# Mutating a helical minibinder against Sterile alpha motif domain containing 13

The starting design is an 80-residue minibinder that lays two helices against a mostly helical site on its target, Sterile alpha motif domain containing 13, from Euteleostomi.

Target sequence: MLTVDMENKENGSLDVKNSVENGRPPDPADWAVTDVVNYFRTAGFEEQANAFQEQEIDGKSLLLMTRNDVLTGLSLKLGPALKIYEYHVKPLQTQHLKNNSL

Starting design: SSEEEAREAAREVARSMIEIILERGIKISRLIGLLEEVASSPDVSPSLARMARSVAERLRRVLDIYDGYLAYLKAVANSQ

On the binder's first helix, Leu22 rests against target Arg67, Leu71 and Thr72, while Ile26 and Ser29 meet target Leu82. Binder Glu19 and Glu23 form salt bridges with target Arg67, and binder Arg30 with target Glu86. On the second helix, Leu63 touches target Leu82, Tyr66, Asp67 and Leu70 gather around target Leu78, and Lys74 reaches target Thr72.

All structures and outcomes here come from computation, with no experiment behind them. Each step mutates the parent sequence, meaning the best design so far, and is compared with it.

## Step 1: p.Arg30Tyr/p.Leu63Met

Problem: What do an aromatic ring at 30 and a flexible chain at 63 do?

Solution: The modelled interaction gets much weaker. Tyrosine cannot reproduce binder Arg30's salt bridge to target Glu86, and methionine reshapes a contact with target Leu82. The variant has no reliable placement, and either mutation could be responsible.

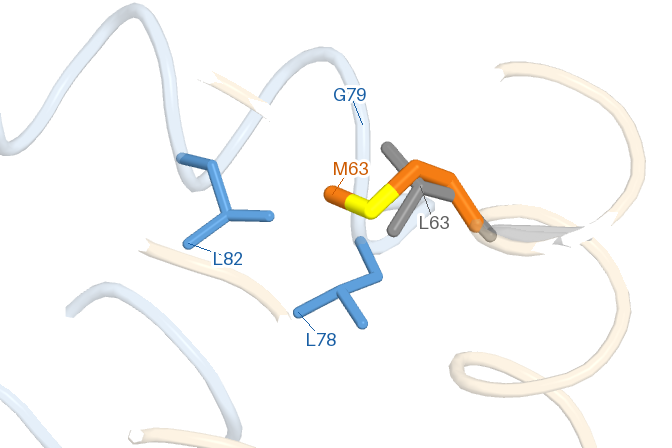
The p.Leu63Met change, overlaid on the earlier pose, with the old side chain gray, the new one orange and target Leu78, Gly79 and Leu82 blue. Only one of the repeated predictions is pictured each time, with dashes for its possible hydrogen bonds; some don't hold up in repeat predictions, and the text doesn't count them.

## Step 2: p.Gly25Pro/p.Ile26Gly

Problem: How do proline and glycine fare within the first helix?

Solution: They are predicted to be very harmful. Glycine removes the side chain that meets target Leu82, and both residues tend to destabilize helices, which may explain why no clear binding position emerges.

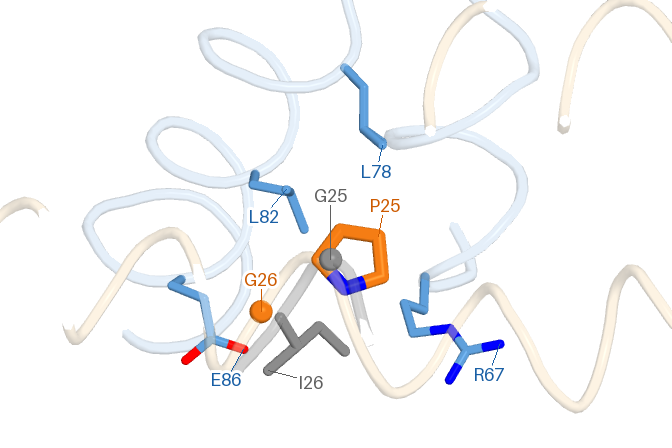
The p.Gly25Pro/p.Ile26Gly variant, overlaid on the earlier pose near target Arg67 and Leu82.

## Step 3: p.Leu22Val/p.Glu23Arg

Problem: What follows from shortening residue 22 and reversing its neighbour's charge?

Solution: Predicted binding becomes far weaker. The pose is uncertain, but valine may fall short of target Leu71 and Thr72, while arginine replaces a salt bridge to target Arg67 with likely repulsion.

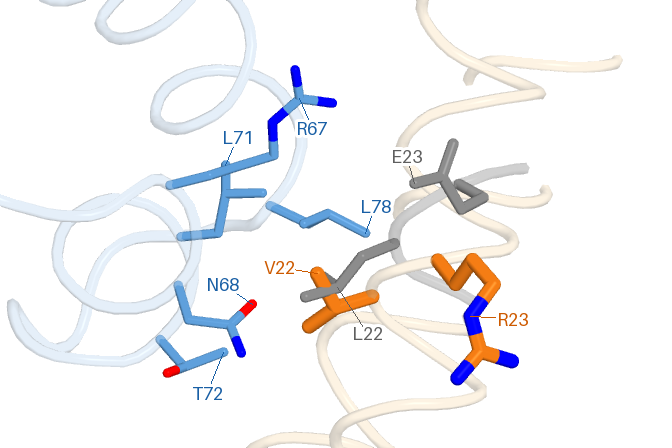
The p.Leu22Val/p.Glu23Arg pair beside target Arg67, Leu71 and Thr72.

## Step 4: p.Leu22Gln/p.Arg30Tyr

Problem: How does a polar residue at 22 combine with tyrosine at 30?

Solution: The modelled interaction weakens sharply. No dependable pose remains. Glutamine plausibly suits target Leu71 less than leucine does, but the charge that pairs with target Glu86 disappears too.

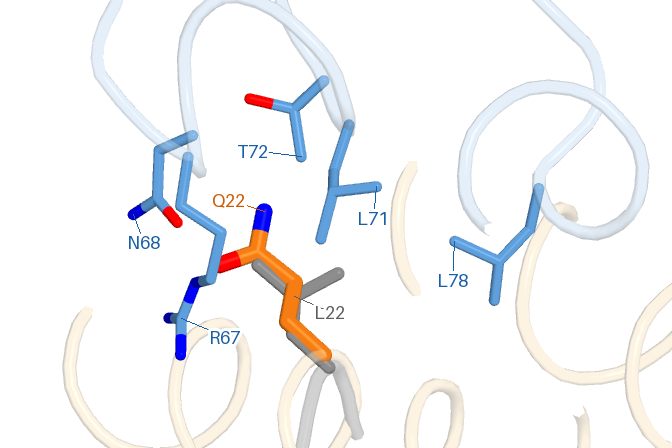
The p.Leu22Gln change, overlaid on the earlier pose near target Leu71 and Thr72.

## Step 5: p.Ser29Asn

Problem: What does exchanging a hydroxyl for an amide do on the first helix?

Solution: The modelled interaction gets stronger, and this becomes the parent sequence. Like serine, asparagine touches target Leu82, while a new salt bridge joins binder Glu36 to target Lys83. The larger neutral side chain may adjust how the helix sits.

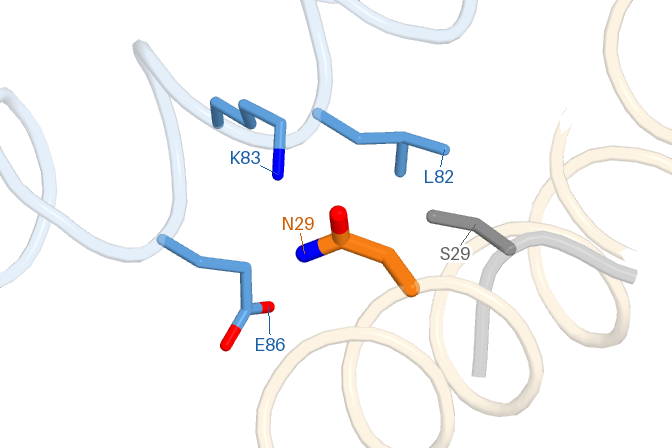
The p.Ser29Asn change beside target Leu82, Lys83 and Glu86.

## Step 6: p.Ile26Met

Problem: Does an unbranched hydrophobic chain at 26 make a difference?

Solution: It is predicted to be harmless but brings no gain, so the parent sequence stays. Methionine keeps the contact with target Leu82 and also reaches target Arg67, showing that an added contact need not improve a design.

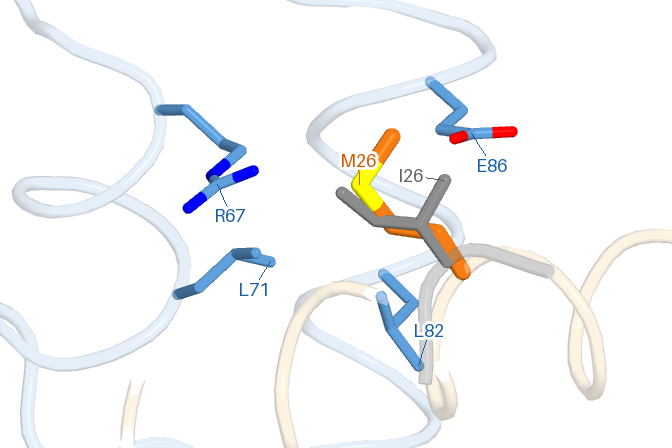
The p.Ile26Met change with target Arg67 and Leu82.

## Step 7: p.Gly25Trp/p.Lys74Ser

Problem: What happens when residue 25 grows and residue 74 shrinks?

Solution: The pair is predicted to be very harmful. Binder Gly25 only grazes target Leu82, and tryptophan may not fit there. Serine may also miss the target Thr72 backbone that lysine reaches. Without a trustworthy pose, both remain conjecture.

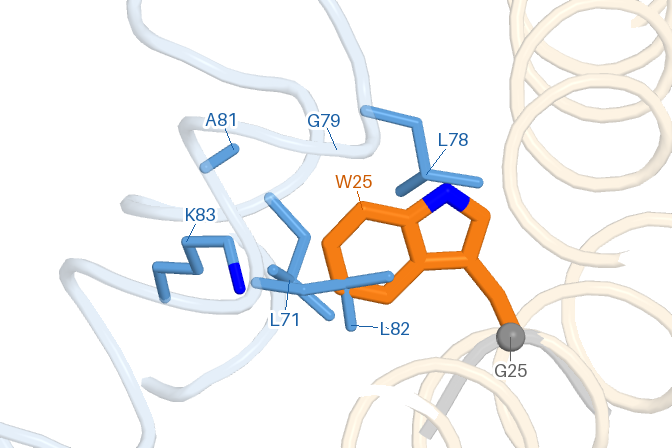
The p.Gly25Trp change, overlaid on the earlier pose near target Leu78 and Leu82.

## Step 8: p.Ile32Trp

Problem: How does a bulky ring fare further along the first helix?

Solution: Modelled binding gets much weaker. Binder Ile32 has no lasting target contact and the variant's placement is unclear, so contacts offer no explanation. Tryptophan might disturb the binder's own packing.

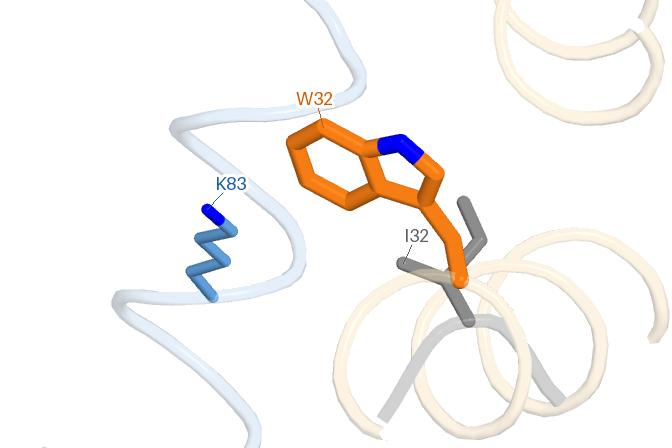
The p.Ile32Trp change with target Lys83.

## Step 9: p.Arg60Asp/p.Lys74Met

Problem: What comes of replacing two positive residues on the second helix?

Solution: This is predicted to be helpful, and both mutations are carried forward. Binder Met74 lies against target Thr72, replacing lysine's backbone hydrogen bond, while the bridge from binder Glu36 to target Lys83 is lost. Residue 60 has no stable contact before or after. Nonpolar packing or less positive charge facing a basic site could help, but neither mutation is tested alone.

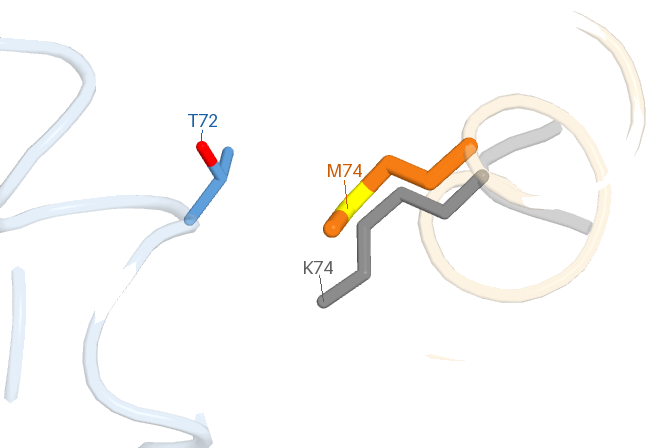
The p.Lys74Met change beside target Thr72.

## Step 10: p.Glu23Trp/p.Ile26Tyr

Problem: How do two aromatic residues suit the first helix?

Solution: They make the modelled interaction far weaker. Binder Glu23 only brushes target Arg67 in this parent, and tryptophan finds no steady partner. Tyrosine trades isoleucine's packing for glancing contacts with target Arg67, Leu82 and Glu86, suggesting that the rings fit poorly.

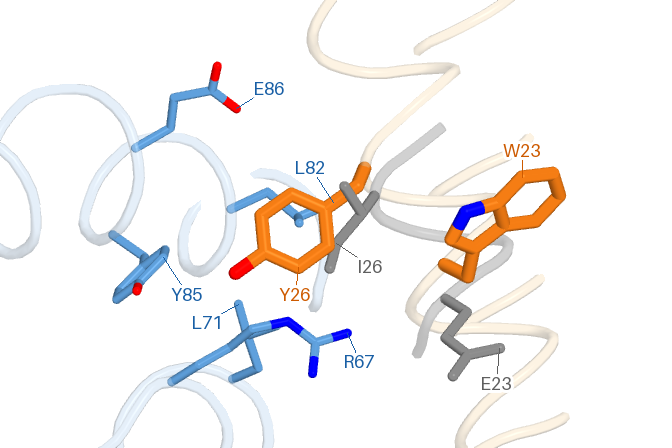
The p.Glu23Trp/p.Ile26Tyr pair with target Arg67, Leu82 and Glu86.

## Step 11: p.Asp67Trp

Problem: What if a large ring replaces the small acid at binder position 67?

Solution: Predicted binding weakens greatly. Aspartate nestles against target Lys77 and Leu78 and hydrogen-bonds to the latter's backbone. Tryptophan lacks its acceptor oxygens and needs more room, which probably explains why the binder finds no settled position.

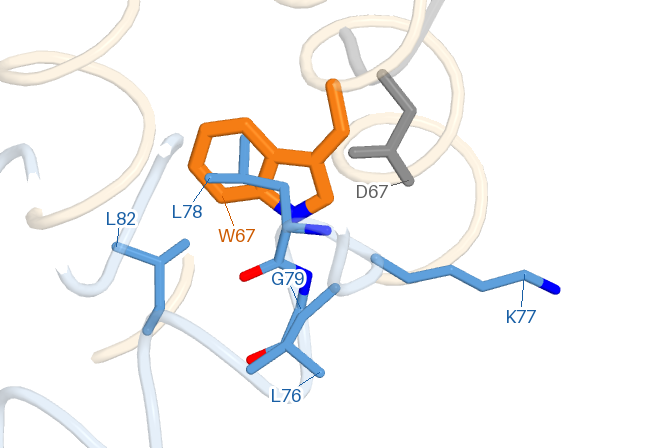
The p.Asp67Trp change, overlaid on the earlier pose near target Lys77 and Leu78.

## Step 12: p.Ser41Asp/p.Asp67Glu

Problem: What do an acid in the binder's loop and a longer acid at 67 do?

Solution: The modelled interaction gets weaker. Glutamate keeps the backbone hydrogen bond but loses the packing against target Lys77 and Leu78, and binder Tyr66 also loses target Leu78. Residue 41 has no steady contact either way, so the extra length is the likelier, though unproven, cause.

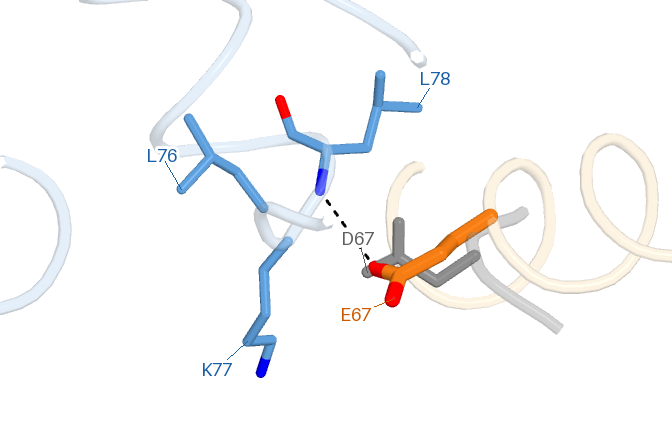
The p.Asp67Glu change beside target Leu76, Lys77 and Leu78.

## Step 13: p.Asn29Glu

Problem: How does position 29 respond to a negative charge?

Solution: The mutation is predicted to be very harmful. Glutamate keeps the contact with target Leu82, adds target Tyr87 and forms a salt bridge with target Lys83. These apparently favorable contacts do not explain the loss.

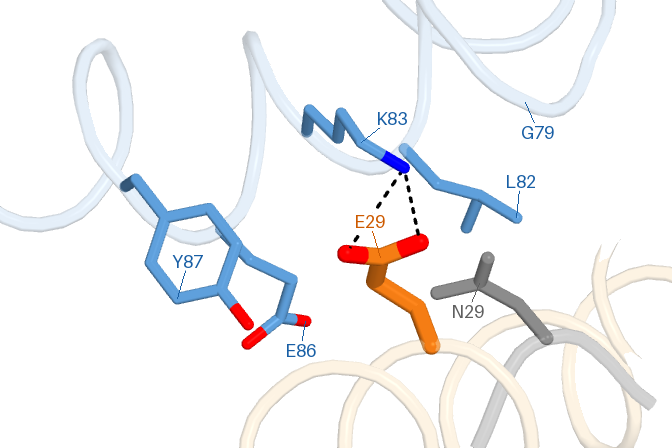
The p.Asn29Glu change with target Leu82, Lys83, Glu86 and Tyr87.

## Step 14: p.Asn29Asp

Problem: What about an acid the same size as asparagine?

Solution: Again the modelled interaction is much weaker. Aspartate still touches target Leu82 and gains a bridge to target Lys83. Since both acids lose where serine and asparagine are tolerated, charge seems the trouble, perhaps through the cost of shedding water or repulsion from target Glu86.

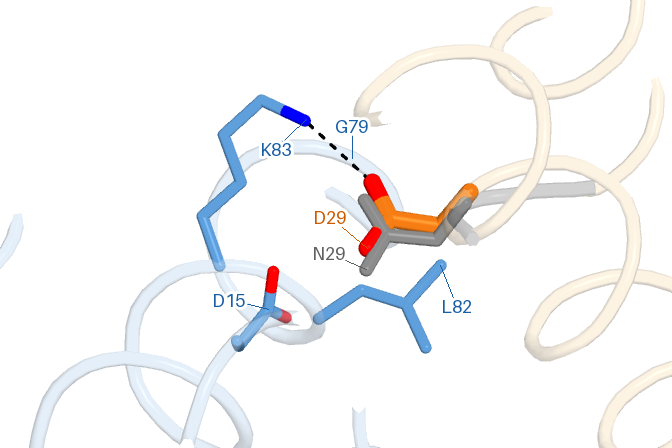
The p.Asn29Asp change near target Leu82 and Lys83, with the old binder overlaid on the new pose.

## Step 15: p.Ile26Asn/p.Met74Asn

Problem: What happens when amides replace a hydrophobic residue on each helix?

Solution: Expected binding falls steeply. The pose is unresolved, but short polar side chains probably substitute poorly for isoleucine against target Leu82 and methionine against target Thr72.

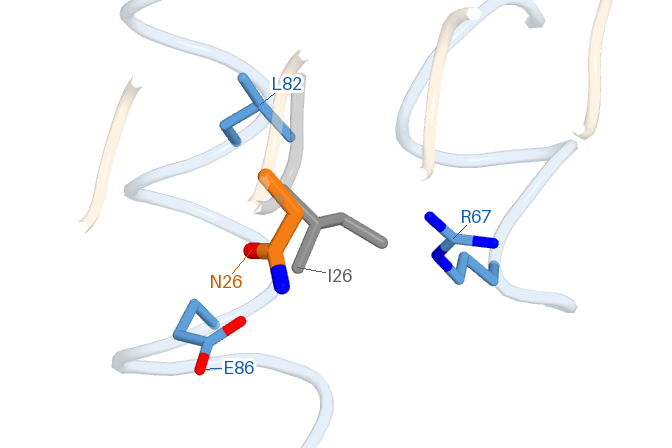
The p.Ile26Asn change with target Arg67, Leu82 and Glu86.

## Step 16: p.Ile26Leu/p.Asp67Leu

Problem: How does leucine serve at both positions?

Solution: The modelled interaction gets far weaker. No reliable arrangement is found. Residue 26 stays hydrophobic, whereas leucine at 67 cannot make aspartate's hydrogen bond to target Leu78, a plausible cause that this step does not isolate.

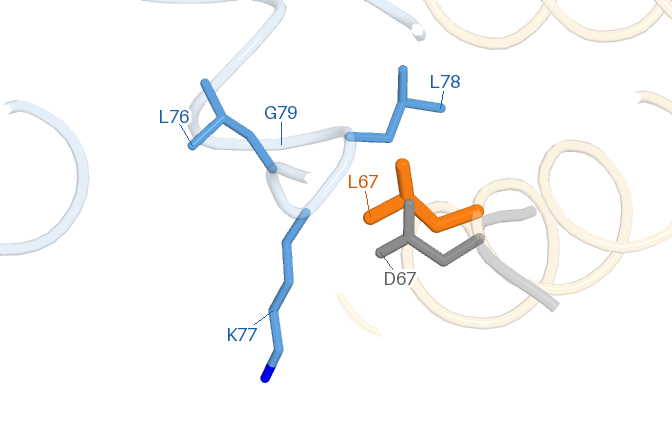
The p.Asp67Leu change, overlaid on the earlier pose near target Lys77 and Leu78.

## Step 17: p.Ile26Met/p.Asp64Glu

Problem: What does methionine at 26 do alongside a longer acid on the second helix?

Solution: The modelled interaction gets stronger, and both mutations enter the parent sequence. Methionine extends isoleucine's contact with target Leu82 to target Arg67 and Tyr85. Residue 64 has no steady contact in either form. Since p.Ile26Met alone is neutral in step 6, the gain may depend on binder Glu64 or on the mutations from step 9.

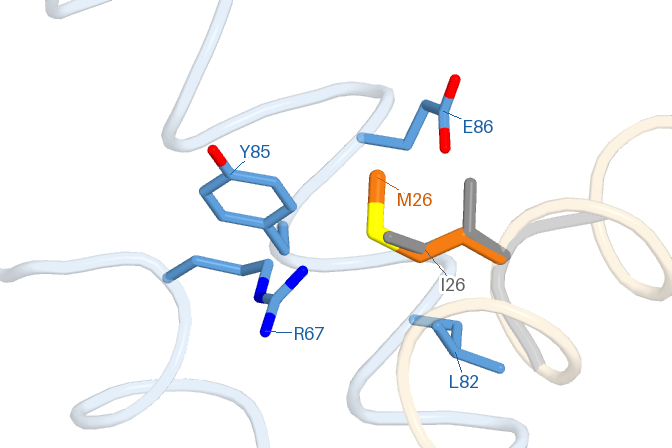
The p.Ile26Met change with target Arg67, Leu82 and Tyr85.

## Step 18: p.Glu23Trp/p.Asp67Trp

Problem: What results from replacing an interface acid on each helix with tryptophan?

Solution: The pair is predicted to be very harmful and is not kept. It removes the carboxylates that engage target Arg67 and the backbone of target Leu78, and the pose becomes uncertain. Step 11 suggests that p.Asp67Trp could be enough to cause this.

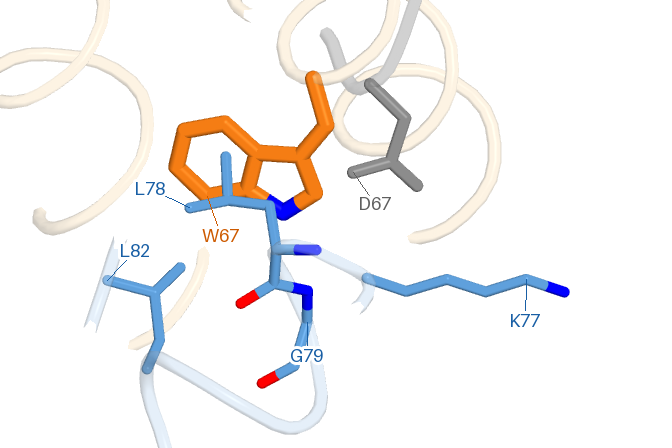
The p.Asp67Trp change, overlaid on the earlier pose near target Lys77, Leu78 and Leu82.

## The final design and what the target wants

The best design comes from step 17 and carries p.Ile26Met/p.Ser29Asn/p.Arg60Asp/p.Asp64Glu/p.Lys74Met. Its modelled interaction is far stronger than the starting design's, and its interface is confidently predicted.

Final sequence: SSEEEAREAAREVARSMIEIILERGMKINRLIGLLEEVASSPDVSPSLARMARSVAERLDRVLEIYDGYLAYLMAVANSQ

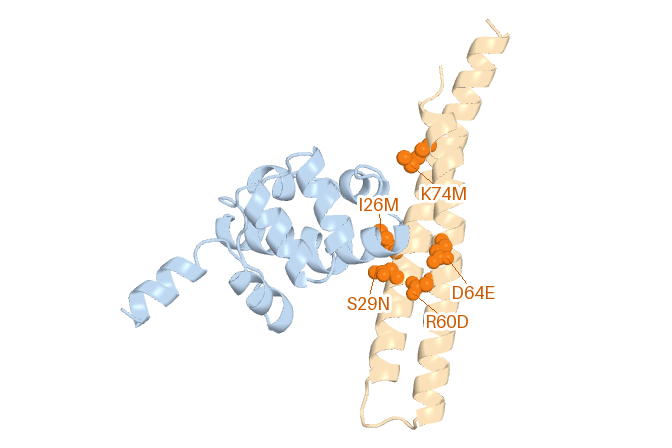
The final complex, with the target pale blue, the binder pale orange and side chains that differ from the start as orange spheres.

The predictions favor a hydrophobic centre shared between two helices. Binder Leu22 covers target Leu71 and Thr72, binder Met26 and Leu63 meet target Leu82, and binder Tyr66 and Leu70 cover target Leu78. Isoleucine also serves at 26. Binder Met74 adds packing against target Thr72, although it, Asp60 and Glu64 are supported only as parts of paired mutations.

Around this centre, the predictions favor acids at binder positions 19 and 23 for target Arg67, arginine at 30 for target Glu86, neutral asparagine at 29, and a short aspartate at 67 for the backbone of target Leu78.

They disfavor acids at binder position 29, even when a salt bridge forms, and tryptophan at 32 or 67. Paired mutations also argue, less directly, against valine or glutamine at 22, proline or tryptophan at 25, glycine, asparagine or tyrosine at 26, glutamate or leucine at 67, and giving up the native charges at 23 and 30.